Client: The target is Fe2+ transport system protein A from Bifidobacterium: MDTTPPAGPGTATPTRGPRTLAGCRAGDTVIVDGIDLDERHRFRLMELGLRAGVVIRVVQRSGFGGRVVARGPERIALDGGTARAIRVRISDDTEETTR

The starting antibody Fv is: VH: EVQLVESGGGLVQPGGSLRLSCAASGFTFSNYYMNWVRQAPGKGLEWVGEIEVESEGYTTHYAESVKGRFTISRDDSKNSLYLQMNSLKTEDTAVYYCARGPDANLPHFERNADKMPWGQGTTVTVSS VL: DIVMTQTPLSLSVTPGQPASISCKSSQSLLDWDGSAFLNWVLQKPGQSPQRLIYEASNRDSGVPDRFSGSGSGTDFTLKISRVEAEDVGVYYCMQTLGDWTFGQGTKLEIK

Computed backbone of the complex, before any changes:
Amino acid sequence: MDTTPPAGPGTATPTRGPRTLAGCRAGDTVIVDGIDLDERHRFRLMELGLRAGVVIRVVQRSGFGGRVVARGPERIALDGGTARAIRVRISDDTEETTR
Amino acid sequence: EVQLVESGGGLVQPGGSLRLSCAASGFTFSNYYMNWVRQAPGKGLEWVGEIEVESEGYTTHYAESVKGRFTISRDDSKNSLYLQMNSLKTEDTAVYYCARGPDANLPHFERNADKMPWGQGTTVTVSS
Amino acid sequence: DIVMTQTPLSLSVTPGQPASISCKSSQSLLDWDGSAFLNWVLQKPGQSPQRLIYEASNRDSGVPDRFSGSGSGTDFTLKISRVEAEDVGVYYCMQTLGDWTFGQGTKLEIK
């Protein structure tokens, strides 16, 4: 017996649950949802601009499951372990704009 | 002890096919990215391709020189990596090595320190 | 593809003397934490390749401390402080930022 009703708009469900950057393809545009690393590494990535809510574009794959991402004009190379620790979500309707 | 042993090399005519195997032991094979690298006689090293782990969908990547002709696969239950080579050309003549990439489950700061063993190689000769 | 350019392509060294090998990449190899996607690999005569240096400057276990790597971004150097007979072989720089590419190789011989 589940007594917890679904929350309002914008609440993630298990089917919309976290994806990681390691599952993204070149050309994907995603929103950073969180960083599952220890506090020091998480702060370092946040200083580089990878904070929750930031839009990034996957530019290319790097070796061993890594990704190169663009945040505006900046490019950031992320190894595969880091890419798996960066949770992302794809754009919902709130991100839909003219292409 | 970590071991990688390639097999399946031989003499084949242009246009032919050959399947190489790499048997792994001494480590948890399913955790590791795996690679094929080749070396033509008297030449340098050339990367052939990579296969990722199950959690990444076993995604494969290939050098442009082999795309569409070569297919990398793995069987984690048999600790084995494979290279299916089709439409072989004389320029595919080489010693083929399998090489272990990093453990996909290690944190990023430990990942590259993990050893990167290579097998002994198996020779493929493509000649008419 | 990221192009890796090694110099020299051949090197003949008197035992006990230093050796230096340069590797330049066509684009930056830096990771987000400042480490580099650059390895040095040695292939001794008749043997399989073996990695010596990872992340530009870190020696693998068992590699003698006379080997050192340095560099950042696009310019990398492997140095051997005192060459020994066992050091003969072909040295490759290798990047793993993208699909792997190798330098042309530097053949080290004893004079």
């Amino acid at each position: 017996m589940d007594t917890t009703p679904p929350a309002g708009p914008g609440t993630a469900t298990p089917t919309r649950g976290p994806r990681t950057l390691a599952g993204c393809r070149a050309g994907d545009t995603v929103i950073v949802d969180g960083i599952d690393l220890d506090e020091r590494h998480r702060f370092r990535l946040m200083e580089l601009g990878l904070r929750a809510g930031v839009v990034i574009r996957v530019v290319q794959r790097s070796g061993f499951g890594g990704r190169v991402v663009a945040r505006g004009p900046e490019r950031i190379a992320l190894d595969g372990g880091t890419a798996r620790a960066i949770r992302v979500r794809i754009s919902d309707d709130t991100e839909e704009t003219t292409r | 002890e970590v071991q990688l042993v390639e097999s399946g090399g031989g003499l084949v005519q242009p246009g032919g096919s050959l399947r190489l195997s790499c048997a792994a032991s001494g480590f948890t094979f399913s955790n590791y990215y795996m690679n094929w690298v080749r070396q033509a006689p008297g030449k340098g090293l050339e990367w052939v391709g990579e296969i990722e782990v199950e959690s990444e969908g076993y995604t494969t990547h290939y050098a442009e020189s082999v795309k569409g002709r070569f297919t990398i696969s793995r069987d984690d239950s048999k600790n084995s990596l494979y290279l299916q080579m089709n439409s072989l050309k004389t320029e595919d003549t080489a010693v083929y090595y399998c090489a272990r990439g990093p453990d996909a489950n290690l944190p990023h700061f430990e990942r590259n320190a993990d050893k990167m063993p290579w097998g002994q190689g198996t020779t493929v000769t493509v000649s008419s | 593809d990221i192009v890796m350019t090694q110099t020299p392509l051949s090197l003949s060294v008197t035992p006990g003397q230093p050796a230096s090998i340069s590797c330049k990449s066509s684009q930056s190899l830096l990771d987000w934490d400042g480490s580099a996607f650059l390895n040095w690999v040695l292939q001794k005569p008749g043997q399989s390749p073996q990695r010596l240096i990872y992340e530009a400057s870190n020696r693998d276990s068992g590699v003698p401390d006379r080997f050192s790597g340095s560099g950042s971004g696009t310019d990398f150097t492997l140095k051997i402080s005192r060459v020994e007979a066992e050091d003969v072989g072909v040295y490759y720089c290798m990047q793993t930022l993208g699909d792997w590419t190798f330098g042309q190789g530097t053949k080290l011989e004893i004079k």

Consultant: Every structure and binding outcome we discuss is computed, not measured.

Client: The first round is L:W32→S, numbering each chain sequentially, with H: and L: for the antibody's chains and no prefix for the target. What happens?

Consultant: The tryptophan lies against H41, R44, L45, L48, L78 and T82, hydrogen-bonds to T82 and pairs backbones with A77. Serine is predicted to bind far more weakly. No reliable pose emerges, probably because so small a residue leaves this largely hydrophobic pocket empty.

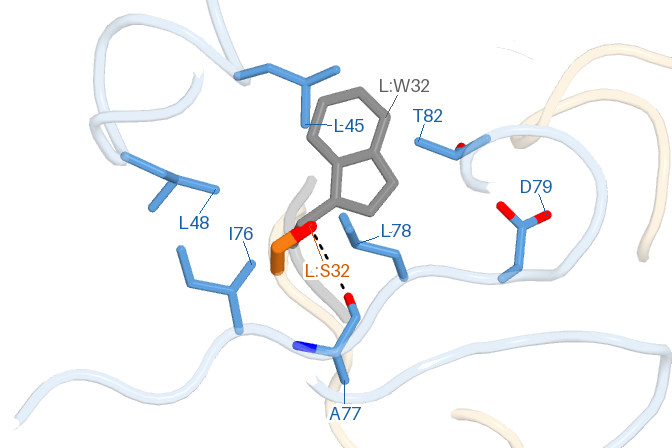
L:W32→S near L45, L48 and L78, with the old side chain gray, the new one orange and target residues blue. The close-ups each come from a single predicted structure, whose polar contacts are dashed; a bond that most other predictions lack is treated as absent in the text.

Client: What about H:P102→I, where the proline rests on F64?

Consultant: It comes out behind in the prediction, with no dependable binding position. Proline may hold CDR-H3 in a shape that fits F64.

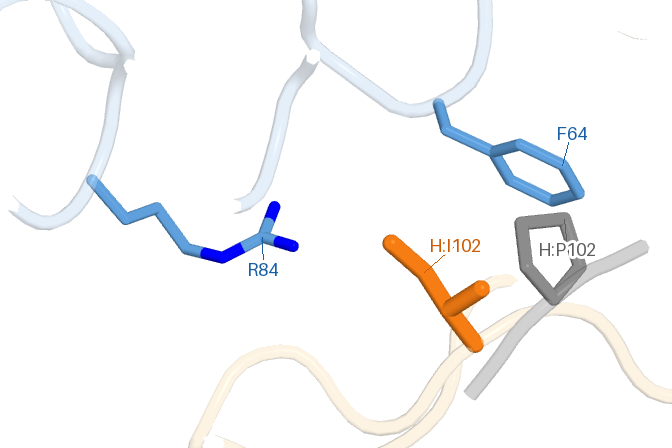
H:P102→I beside F64 and R84.

Client: And H:Y33→M + H:E52→S?

Consultant: The tyrosine touches F64 and hydrogen-bonds to its backbone and to R84, while the glutamate grazes R61 and G65. Predicted binding is about the same, so the start stays. Methionine meets F64 and G65, and serine makes no lasting contact. Packing may make up for the lost hydrogen bonds.

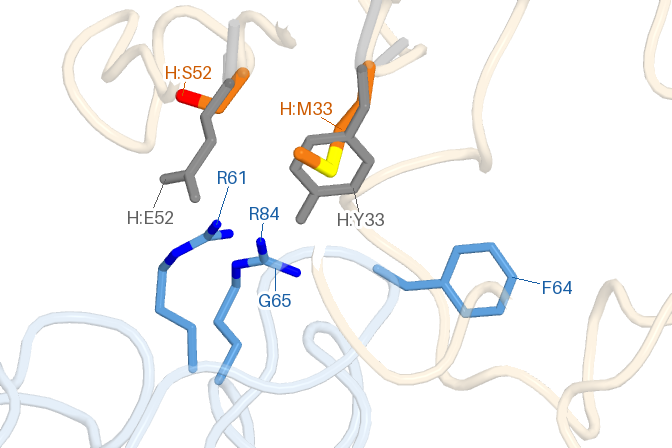
H:Y33→M + H:E52→S with R61, F64, G65 and R84.

Client: How does H:E56→Y + L:L97→D fare?

Consultant: The glutamate forms a salt bridge with R84, and the leucine pairs backbones with G63. The variant is a much poorer predicted binder, with no trustworthy pose. Losing the bridge or putting a charge in leucine's place could each be responsible.

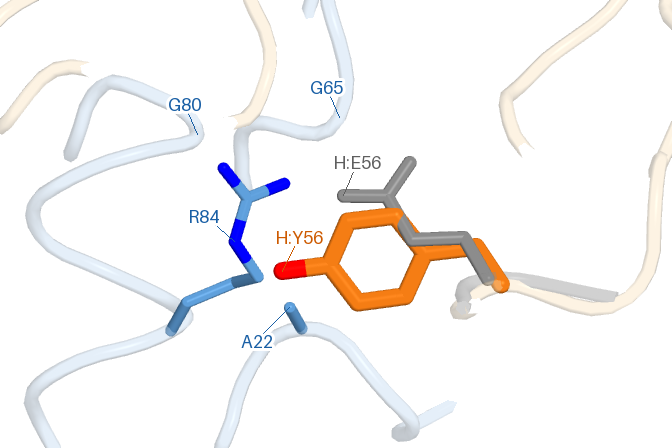
H:E56→Y laid onto the earlier pose, near A22 and R84.

Client: What does H:R111→W + L:D33→F do?

Consultant: The arginine sits near R84, another positive charge, and the aspartate only brushes R44. The prediction is essentially level, and neither replacement is kept. Tryptophan reaches F64 and phenylalanine reaches H41, though the contacts don't explain why this brings no gain.

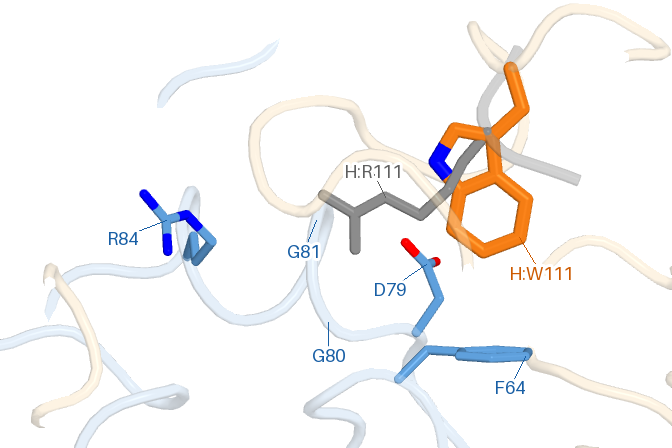
H:R111→W among F64, G80, G81 and R84.

Client: H:F109 leans on H41. What comes of H:F109→R?

Consultant: Predicted binding is weaker, and the pose becomes uncertain. An aromatic ring probably suits the surface around H41 better than a flexible, positive side chain.

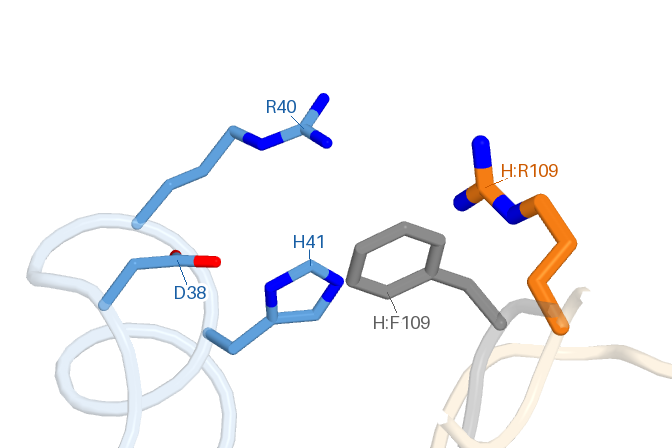
H:F109→R near D38, R40 and H41.

Client: And L:D31→N, where the aspartate lies close to the negative D79?

Consultant: That comes out far ahead in the prediction and becomes the running best. Asparagine hydrogen-bonds to D79's side chain and backbone. It likely turns repulsion into attraction, offering a neutral hydrogen-bond donor of nearly the same shape.

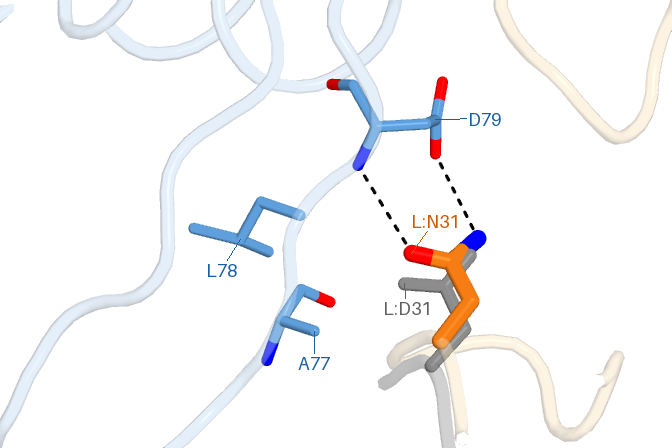
L:D31→N beside A77, L78 and D79.

Client: With L:N31 carried forward, what about H:A104→V?

Consultant: Alanine's backbone hydrogen-bonds to R84. Valine gives a poorer predicted binder. It presses against R84 without that bond, and H:Y33 loses its bond to F64's backbone. The branched side chain may nudge the loop out of place.

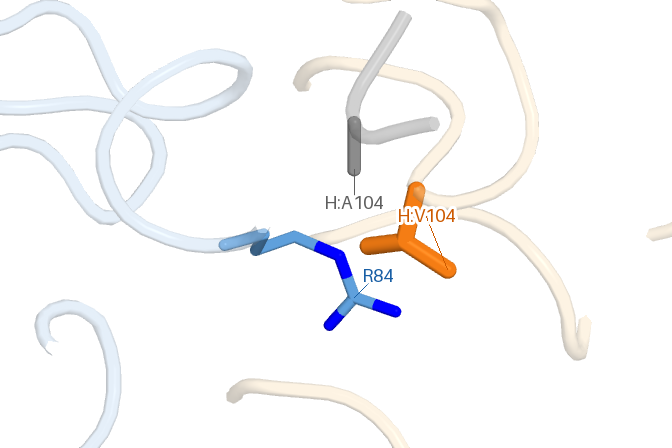
H:A104→V next to R84.

Client: How does H:H108→Y + L:W32→Y compare?

Consultant: The histidine rests on D79 and bonds to it through its own backbone. The tryptophan fills its pocket, here hydrogen-bonding to D79 as well as T82. The pair comes out behind in the prediction. H:Y108 merely touches D79, while L:Y32 keeps the T82 bond but loses H41, L48 and D79. These losses may explain the result, but neither replacement can be singled out.

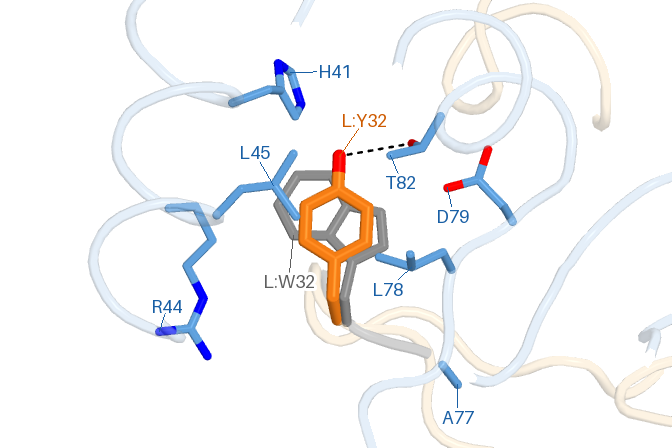
L:W32→Y with H41, R44, L45, D79 and T82.

Client: What about L:W32→F alone, in that same pocket?

Consultant: It is predicted to bind more weakly. Phenylalanine lies against the same residues but cannot hydrogen-bond to D79 or T82, suggesting that the pocket rewards a polar group on the ring.

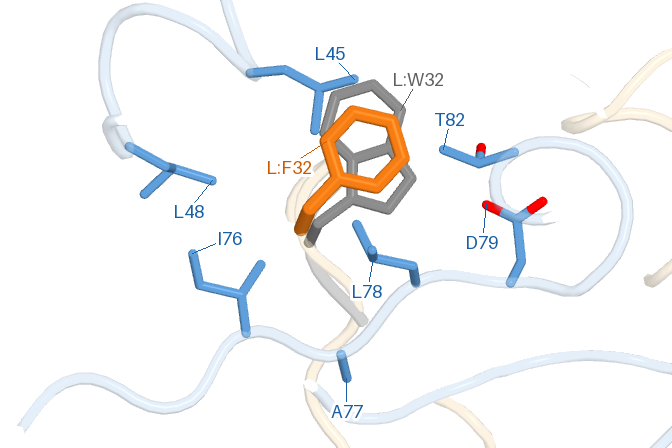
L:W32→F among L45, L48, L78, D79 and T82.

Client: And H:P107→T + L:G98→L?

Consultant: Proline sits against G81, while glycine skims S62 and G63. Together the replacements make a poorer predicted binder. Threonine hardly reaches G81, though leucine gains contact with Q60 and S62. Losing proline's rigidity or glycine's flexibility might outweigh that gain.

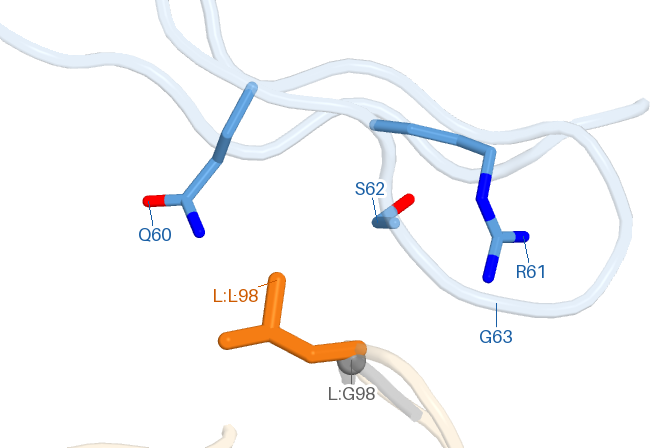
L:G98→L near Q60, R61, S62 and G63.

Client: L:L97 pairs backbones with G63. What does L:L97→V do?

Consultant: It falls far behind in the prediction. Valine keeps that pairing and adds a backbone bond to S62, while H:Y33 loses its bond to F64's backbone. The contacts don't readily explain so large a drop.

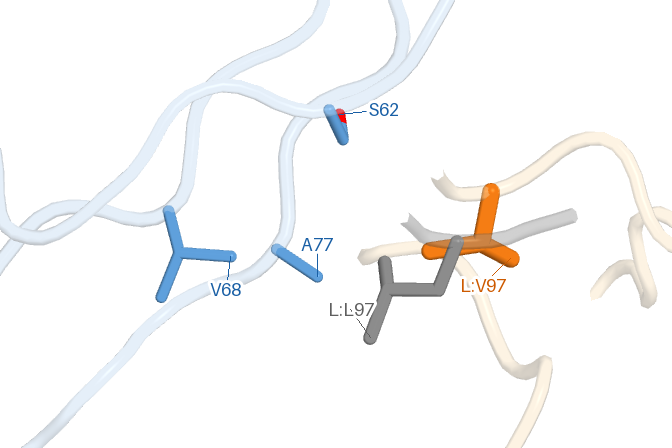
L:L97→V with S62, V68 and A77.

Client: How about L:W32→V, where the tryptophan meets L45, L48 and L78?

Consultant: Predicted binding is much weaker, and no convincing pose forms. Hydrophobicity alone seems insufficient, since valine, like serine, lacks the reach of a ring.

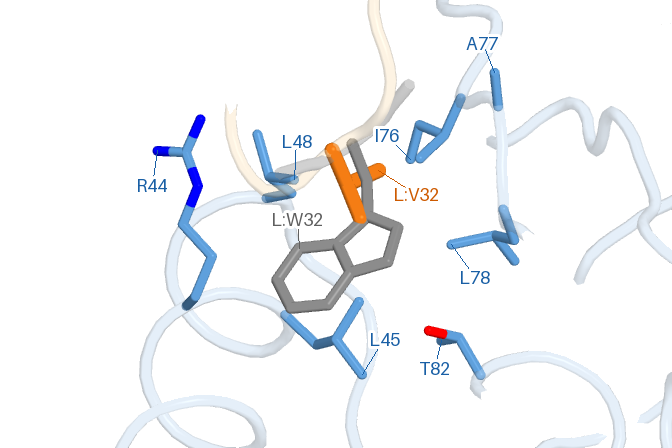
L:W32→V among R44, L45, L48 and L78.

Client: In the running best, H:R111 only grazes G81. What happens with H:R111→Y?

Consultant: It is predicted to bind more tightly, and joins L:N31 in the running best. Tyrosine nestles against F64, G80, G81 and R84, hydrogen-bonding to R84 and F64's backbone. A ring tipped with a hydroxyl seems to suit this site, where the earlier tryptophan only met F64. Nearby, H:H108 stops packing against D79, and H:F109 leaves L37 and H41.

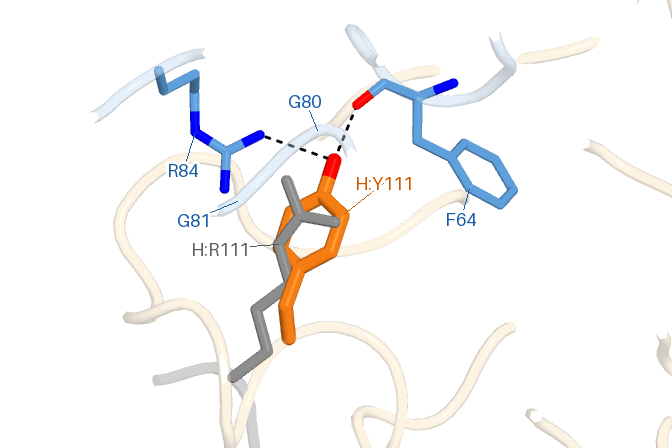
H:R111→Y near F64, G80, G81 and R84, with the old binder laid onto the new pose.

Client: And L:N31→P, where the asparagine touches and hydrogen-bonds to D79?

Consultant: That is a far poorer predicted binder. Proline just brushes A77, the pose shifts, and H:E50 loses its salt bridge with R61. Proline cannot donate a hydrogen bond, which probably releases the hold on D79.

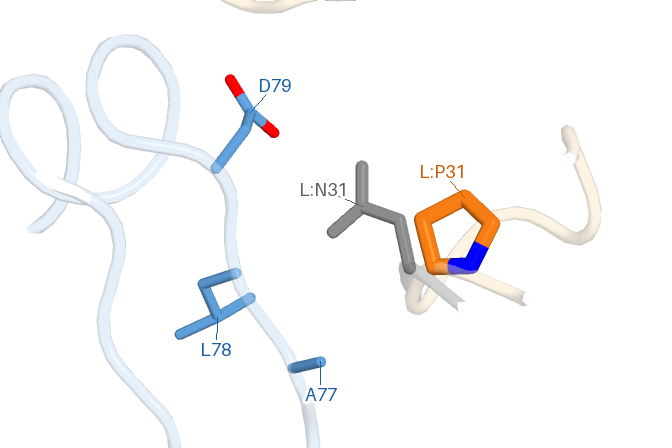
L:N31→P beside A77, L78 and D79.

Client: What does H:H108→Y + L:W32→Y do with H:Y111 present?

Consultant: Here the histidine hydrogen-bonds to D79 and T82, as does the tryptophan from its pocket. The pair comes out ahead in the prediction and enters the running best. H:Y108 now lies against L37, D38, H41 and G81, bonding to D38's side chain and backbone. L:Y32 keeps most pocket contacts and the T82 bond, and adds a backbone bond to R44. Since this pair fell behind without H:Y111, that residue may reposition the loop so H:Y108 can reach D38. Each replacement's share is unknown.

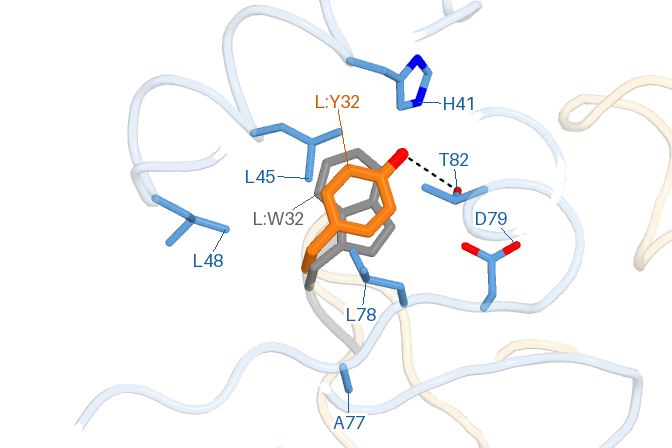
L:W32→Y with H41, L45, L48, L78 and T82.

Client: What about L:N31→Y, again at the asparagine bonded to D79's side chain and backbone?

Consultant: It is predicted to bind far more weakly. Tyrosine bonds to D79 and T82 but misses D79's backbone. The pose moves, and H:E50 loses its bond to F64's backbone. The ring is probably too bulky here.

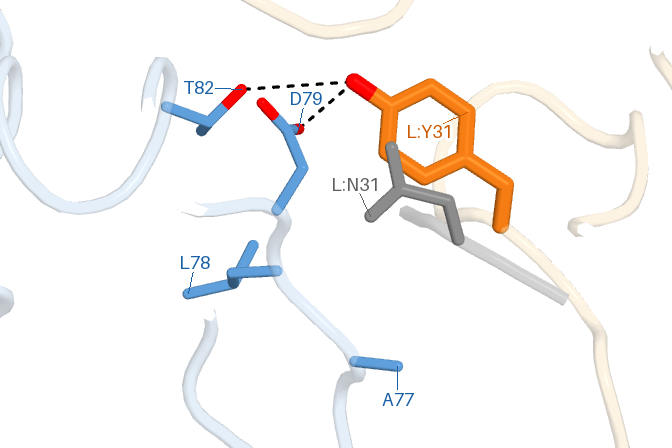
L:N31→Y near A77, L78, D79 and T82.

Client: Which design is best overall?

Consultant: The one carrying H:H108→Y + H:R111→Y + L:D31→N + L:W32→Y, a far better predicted binder than the start, with a confidently modelled interface: VH: EVQLVESGGGLVQPGGSLRLSCAASGFTFSNYYMNWVRQAPGKGLEWVGEIEVESEGYTTHYAESVKGRFTISRDDSKNSLYLQMNSLKTEDTAVYYCARGPDANLPYFEYNADKMPWGQGTTVTVSS VL: DIVMTQTPLSLSVTPGQPASISCKSSQSLLNYDGSAFLNWVLQKPGQSPQRLIYEASNRDSGVPDRFSGSGSGTDFTLKISRVEAEDVGVYYCMQTLGDWTFGQGTKLEIK

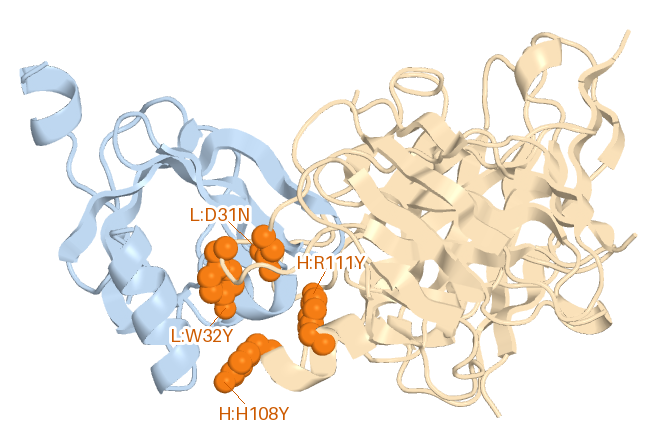
The whole final complex, with the target pale blue, the binder pale orange and side chains that differ from the start as orange spheres.

Client: So what does this target want from a binder?

Consultant: The predictions favor a compact, neutral hydrogen-bond donor at L:31, where asparagine grips D79. At L:32 they favor an aromatic ring that covers L45 and L78 and bonds to T82: tryptophan, or tyrosine when accompanied by H:Y108 and H:Y111. Tyrosine at H:111 spans F64 and R84, and in that setting H:Y108 reaches D38.

Around these, the modelled interface cradles F64 with H:Y33, H:P102, H:M116 and L:W100. Acidic side chains meet the target's arginines, H:E50 and L:D99 at R61 and H:E56 at R84.

The predictions disfavor negative charge, proline or a bulky ring at L:31, and small residues or a ring with no donor at L:32. They also favor keeping L:L97, H:P102, H:A104 and H:F109 over the replacements tried. Finally, they suggest judging replacements in context, since the same pair can fall behind or come out ahead depending on a single neighbour.